Student: The target is an HTH cro/C1-type domain-containing protein from Levilactobacillus.

Target sequence: MANISFDDFLNDRLNDPQERKLFEEANVKFEVGYQLYQARQKANLSRQQLAQKVGLSANDIGQIERGEEVPLKTLQQVANGLDLKLTWNLESIIS

Starting nanobody, numbered sequentially along its chain: EVQLVESGGGLVQAGGSLRLSCVASGINIDFHVMAWYRQPPGNERDWVATIMGGFTLYADSVKGRFTVSRDNAKNTLYLQMNSLEPEDTATYYCWDYQNKIWGQGTLVTVSS

Tutor: All structures and effects on binding here come from computer predictions, not laboratory measurements.

Student: Briefly, what does Val33Ile in the nanobody do to binding?

Tutor: It has no notable predicted effect. In CDR1, either side chain rests against the target's Phe6 and Phe30, so the extra methyl group finds no new partner. The starting design stays.

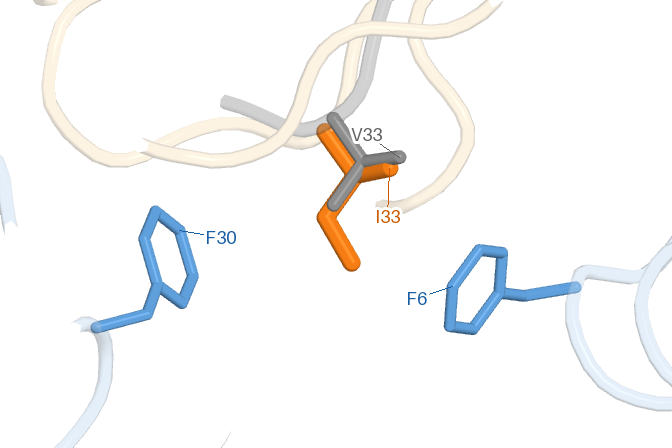
Val33Ile, with the old side chain in gray, the new one in orange, and target residues Phe6 and Phe30 in blue. The close-ups each come from a single predicted structure, whose polar contacts are dashed; only those that persist from model to model count as bonds in the text.

Student: Is Gly53Ser worth synthesizing if I want tighter binding?

Tutor: No, it is predicted to bind far worse. This CDR2 glycine only grazes the target's Phe30 and Arg66, and the mutant cannot be placed reliably. There may be no room for a side chain.

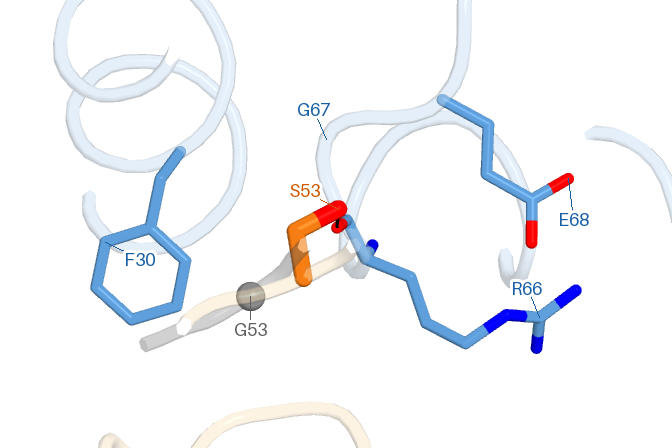
Gly53Ser with target residues Phe30, Arg66, Gly67 and Glu68.

Student: What does Phe31Leu do to the strength of the complex?

Tutor: Nothing notable is predicted, so it is not kept. In CDR1, leucine retains the target's Tyr37 and Glu65 and trades Tyr34 for Arg66, which also gains a salt bridge from binder Asp30. The aromatic ring seems dispensable.

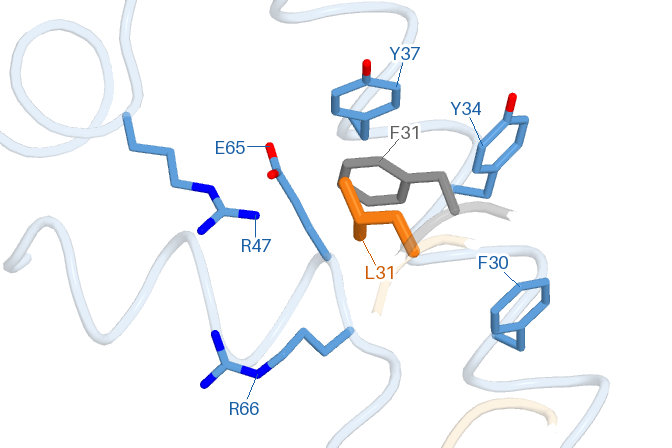
Phe31Leu with target residues Tyr34, Tyr37, Glu65 and Arg66.

Student: Does Leu57Tyr reduce binding?

Tutor: Yes, predicted binding falls sharply. Leu57 in CDR2 nestles against the target's Arg13, Leu14 and Glu19, whereas the mutant has no convincing bound arrangement. Tyrosine may be too bulky there.

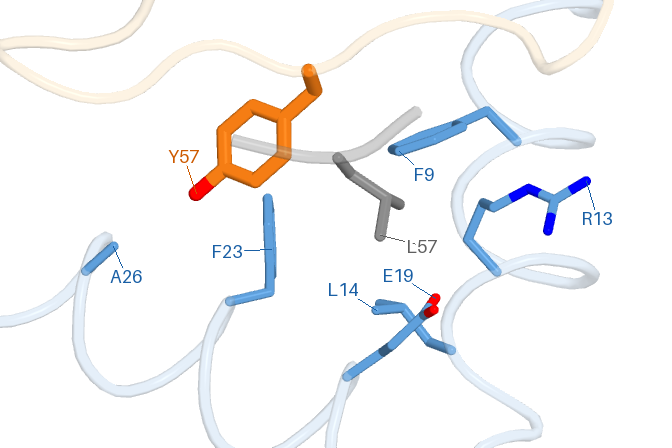
Leu57Tyr with target residues Phe9, Arg13, Leu14 and Glu19.

Student: Briefly, Tyr97Phe and binding?

Tutor: It improves predicted binding, giving the best design so far. This CDR3 ring still meets the target's Ile4, Phe6 and Phe9, and adds Ser5. Such greasy surroundings probably suit a ring without a hydroxyl. Elsewhere, binder Asn72 reaches target Arg66, while binder Trp95 loses its hydrogen bond to the Ile4 backbone.

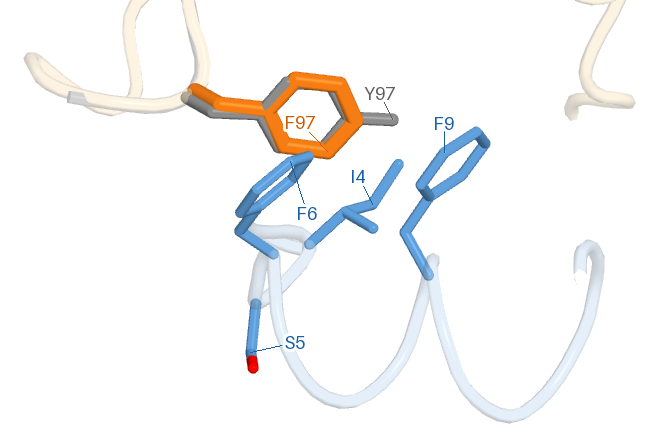
Tyr97Phe with target residues Ile4, Ser5, Phe6 and Phe9.

Student: Is Phe31Tyr worth adding to that for tighter binding?

Tutor: No, it is expected to bind worse. Tyrosine keeps the ring's contacts with the target's Tyr34, Tyr37 and Glu65, and adds hydrogen bonds to Arg47 and Glu65. These may not repay the cost of stripping water from polar groups.

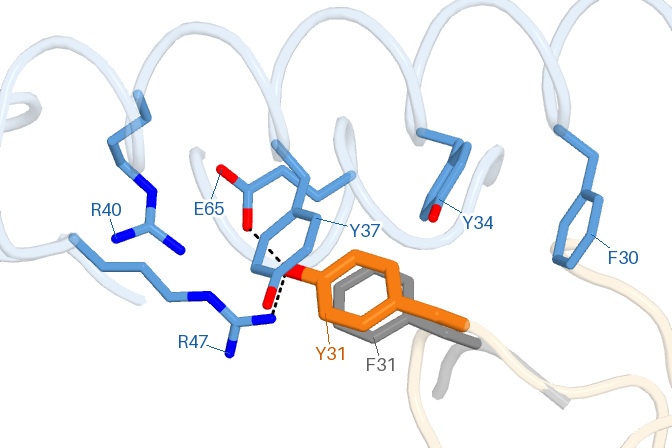
Phe31Tyr with target residues Tyr34, Tyr37, Arg47 and Glu65.

Student: What does Phe31Ala do to the strength of the complex?

Tutor: It strengthens the modelled complex and is carried forward with Tyr97Phe. Alanine gives up the target's Tyr34 but still touches Tyr37 and Glu65. Some binder contacts elsewhere lapse, while binder Asn28 gains hydrogen bonds to target Tyr37 and Arg40. Removing the ring may let CDR1 settle closer.

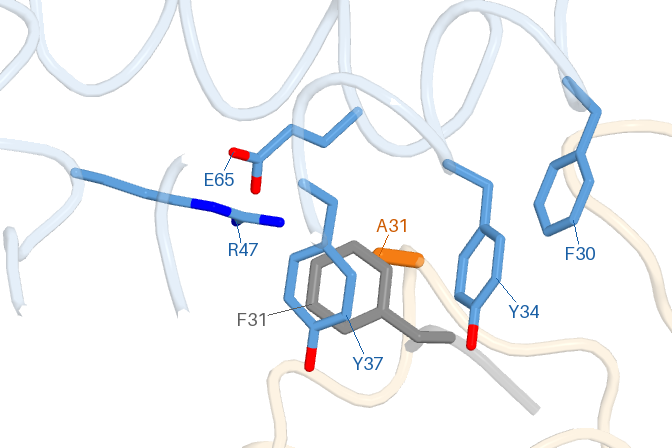
Phe31Ala with target residues Tyr34, Tyr37 and Glu65.

Student: Does Thr50Tyr reduce binding?

Tutor: No, predicted binding holds, though without a gain threonine stays. In CDR2 it touches the target's Phe9, and tyrosine adds Phe6 and Leu10. Losing the salt bridge from binder Asp46 to target Arg13 may offset that.

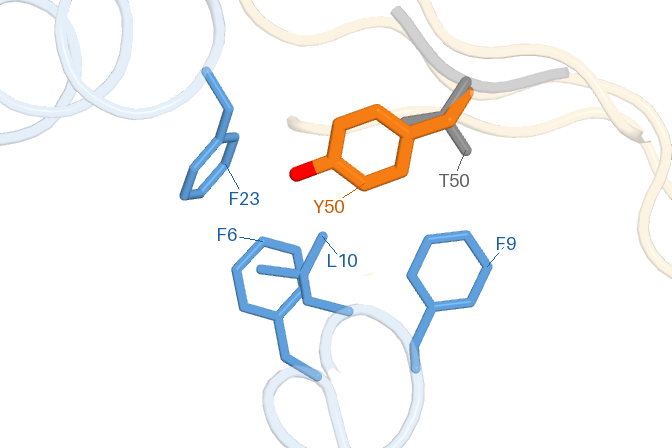
Thr50Tyr with target residues Phe6, Phe9, Leu10 and Phe23.

Student: In short, how does His32Leu/Phe55Leu affect binding?

Tutor: It severely impairs predicted binding. His32 in CDR1 hydrogen-bonds to the target's Tyr37; leucine cannot, and leans on Tyr34 instead. In CDR2, Leu55 keeps phenylalanine's target partners, Leu22 and Phe23. Binder Lys63 also loses its salt bridge to target Glu19. The lost polar contacts may outweigh new hydrogen bonds elsewhere, but neither change can be blamed alone.

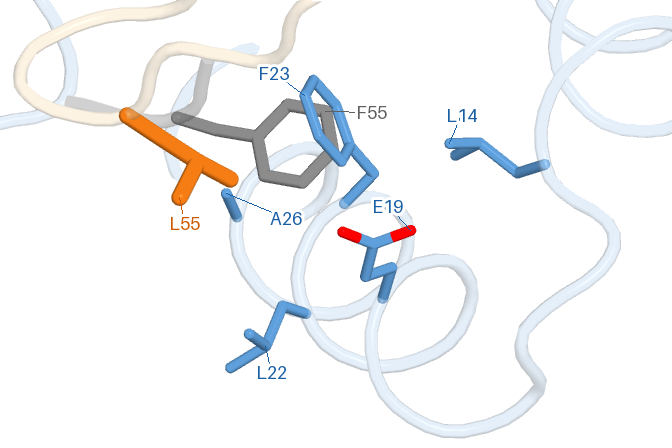
Phe55Leu with target residues Leu22, Phe23 and Ala26.

Student: Is Val33Ile/Thr50Leu worth making for tighter binding?

Tutor: Yes, it is predicted to bind better and becomes the best design so far. Ile33 keeps the target's Phe6 and Phe30, while Leu50 reaches Phe6 as well as Phe9. Binder Trp102 regains a hydrogen bond to the backbone of target Ala2. More hydrocarbon plausibly suits this aromatic patch. Val33Ile was neutral earlier, but Thr50Leu is not seen alone, so the credit belongs to the pair.

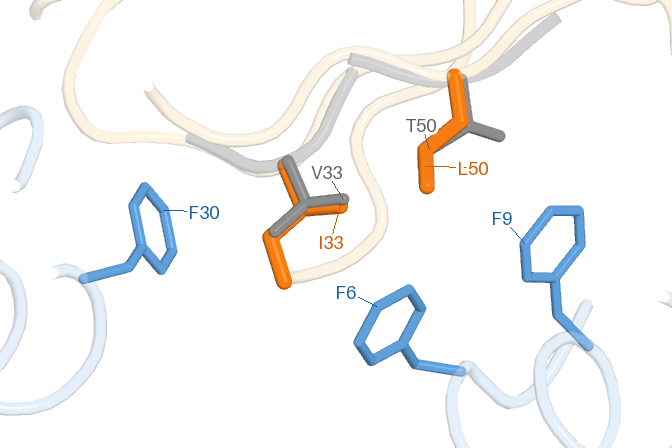
Val33Ile/Thr50Leu with target residues Phe6, Phe9 and Phe30.

Student: What does Leu50Phe do to the strength of the complex?

Tutor: Nothing notable, by prediction, so leucine stays. The ring adds the target's Phe23 to Phe6 and Phe9, but binder Leu57 shifts from target Phe9 to Arg13. Extra bulk seems merely to rearrange the packing.

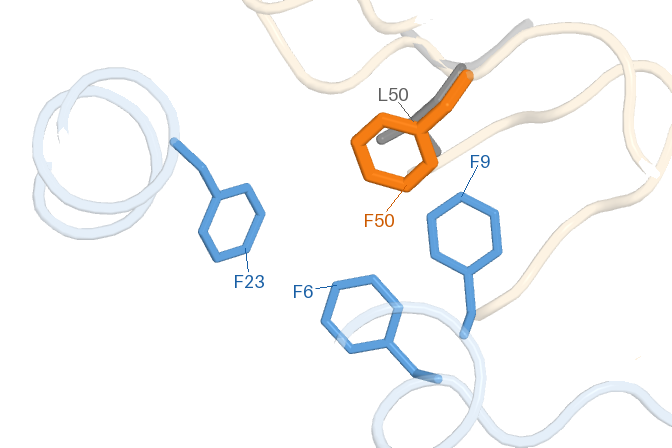
Leu50Phe with target residues Phe6, Phe9 and Phe23.

Student: Does Phe55Tyr reduce binding?

Tutor: No, computed binding is about level, and phenylalanine stays. Tyrosine keeps the target's Leu22 and Phe23, adds Ala26 and hydrogen-bonds to Glu19. However, Glu19 loses its salt bridge with binder Lys63, perhaps an even trade.

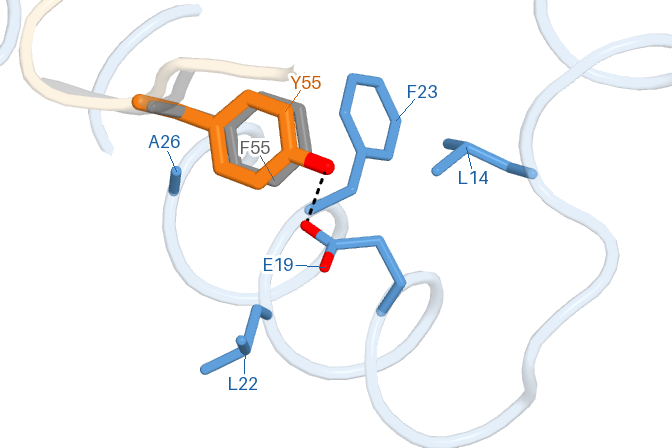
Phe55Tyr with target residues Glu19, Leu22, Phe23 and Ala26.

Student: Briefly, Leu57Gly and binding?

Tutor: It greatly impairs predicted binding. Leucine now lies against the target's Phe9, Leu14 and Glu19, while glycine makes no lasting contact. The bridge from binder Asp46 to target Arg13 also goes. Given the tyrosine result, this spot seems to need a medium-sized hydrophobic side chain.

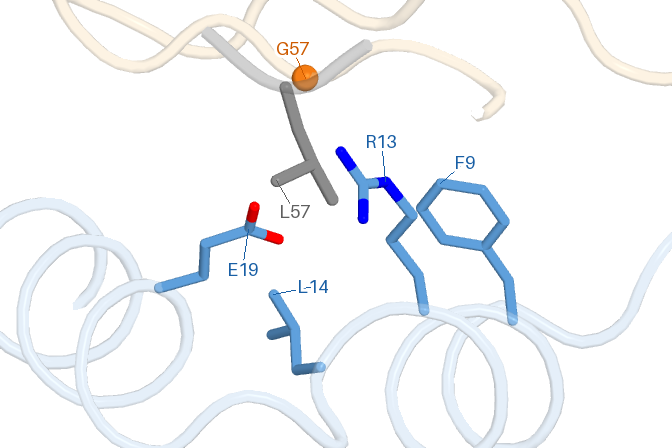
Leu57Gly with target residues Phe9, Arg13, Leu14 and Glu19.

Student: Would Asn28Asp be worth synthesizing for a tighter complex?

Tutor: Probably not; predicted binding is about the same, so asparagine stays. This CDR1 position keeps the target's Tyr37 and Arg47, and its hydrogen bond to Arg40 becomes a salt bridge. Repulsion from nearby target Glu65 may cancel the benefit.

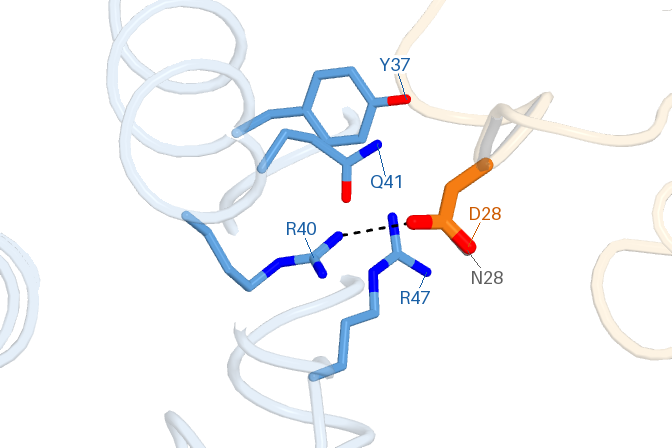
Asn28Asp with target residues Tyr37, Arg40, Gln41 and Arg47.

Student: What does Asp30Gln do to the strength of the complex?

Tutor: It greatly weakens the modelled complex. Asp30 in CDR1 forms salt bridges with the target's Arg47 and Arg66, whereas neutral glutamine only touches and hydrogen-bonds to Arg66. Binder Asn28 also loses target Arg40 and Arg47, suggesting that the charge anchors the loop.

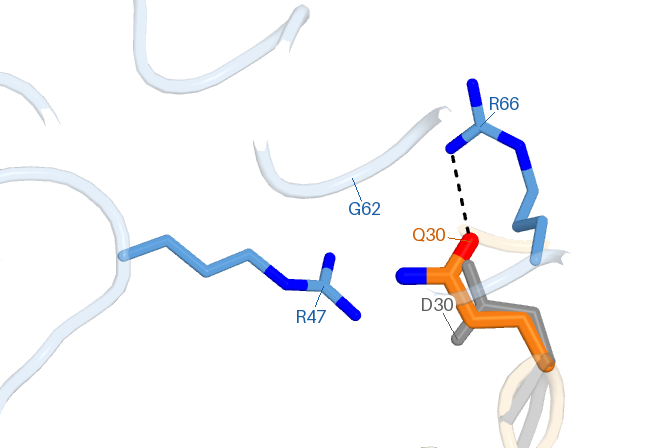
Asp30Gln with target residues Arg47, Gly62 and Arg66.

Student: Does Phe97Ile reduce binding?

Tutor: Yes, predicted binding drops. Phenylalanine spans the target's Ile4, Ser5, Phe6 and Phe9, but isoleucine reaches only Phe6. Being hydrophobic is apparently not enough without the ring's breadth.

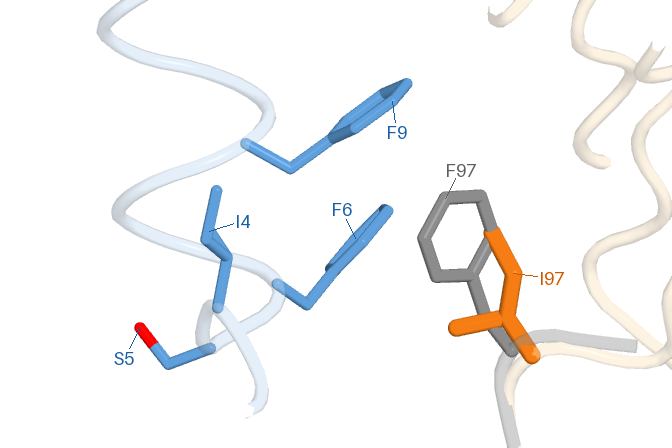
Phe97Ile with target residues Ile4, Ser5, Phe6 and Phe9.

Student: In short, how does Asp30Met affect binding?

Tutor: It impairs predicted binding severely. Methionine still lies against the target's Arg66 but cannot form aspartate's salt bridges, and binder Asn28 and Ala31 lose contacts, as with glutamine. That again points to the charge, although both replacements are also longer.

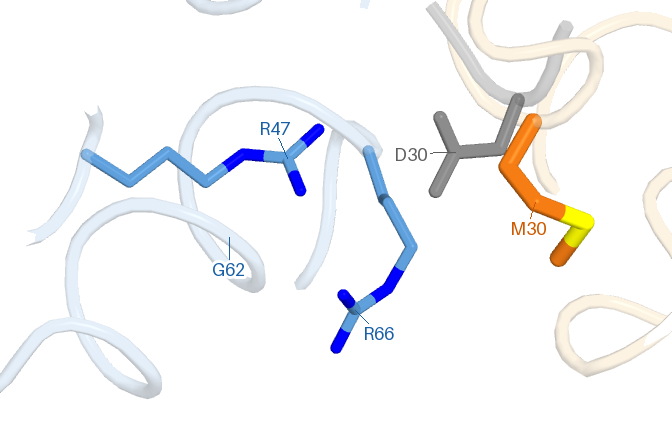
Asp30Met with target residues Arg47, Gly62 and Arg66.

Student: Is Ile33Leu/Gly53Glu worth making for tighter binding?

Tutor: No, it is expected to bind far worse. Ile33 sits on the target's Phe6 and Phe30, and Gly53 skims Phe30 and Arg66, but the mutant's placement is too uncertain to read new contacts. Crowding at position 53 would fit the serine result, though Leu33 may contribute.

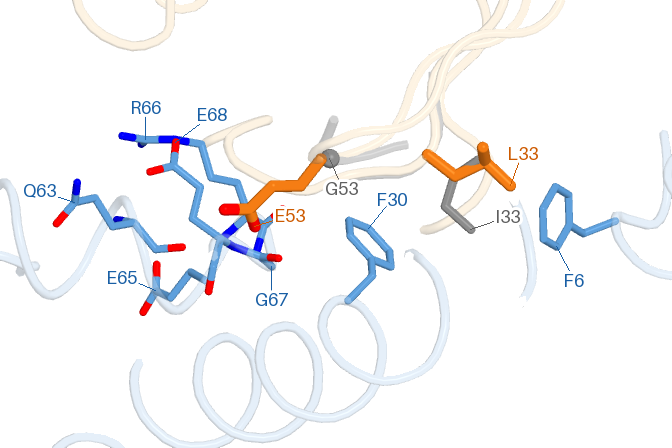
Ile33Leu/Gly53Glu laid onto the earlier design's pose, with target residues Phe6, Phe30, Arg66 and Glu68.

Student: Which design is best overall?

Tutor: The one carrying Phe31Ala/Val33Ile/Thr50Leu/Tyr97Phe. It is predicted to bind far better than the start, with a confidently modelled interface.

Its sequence: EVQLVESGGGLVQAGGSLRLSCVASGINIDAHIMAWYRQPPGNERDWVALIMGGFTLYADSVKGRFTVSRDNAKNTLYLQMNSLEPEDTATYYCWDFQNKIWGQGTLVTVSS

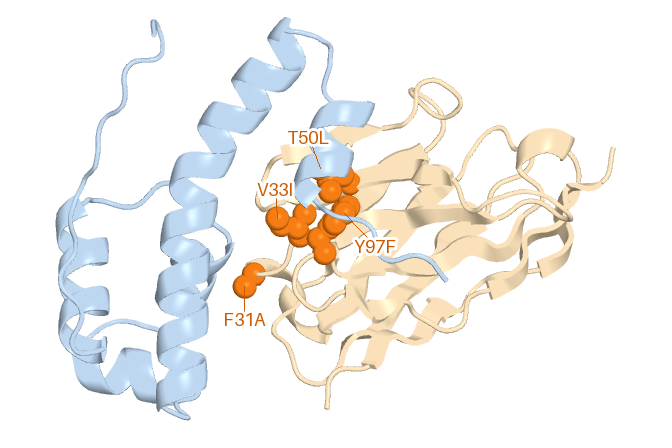
The final complex, with the target in pale blue, the binder in pale orange, and side chains that differ from the start as orange spheres.

Student: What does this target want from a binder?

Tutor: The predictions favor well-fitted hydrophobic side chains over the target's Ile4, Phe6, Phe9 and Phe30: a ring without a hydroxyl at binder position 97, and Ile33 together with Leu50, where phenylalanine also fits. Alongside, they favor medium-sized Leu57, while Met52 and Phe55 cover the helix around target Phe23. Binder Trp47, Trp95 and Trp102 add packing, though no mutant tests them.

At the polar patch, they favor a negative Asp30 facing the target's Arg47 and Arg66, and a small Ala31, with binder Asn28 and His32 hydrogen-bonding to target Tyr37.

They argue against replacing binder Gly53, removing the charge at 30, putting tyrosine or glycine at 57, losing the ring at 97, or combining leucines at 32 and 55. Nor do they reward added hydrogen bonds automatically: tyrosine brings no gain at 55 and a loss at 31.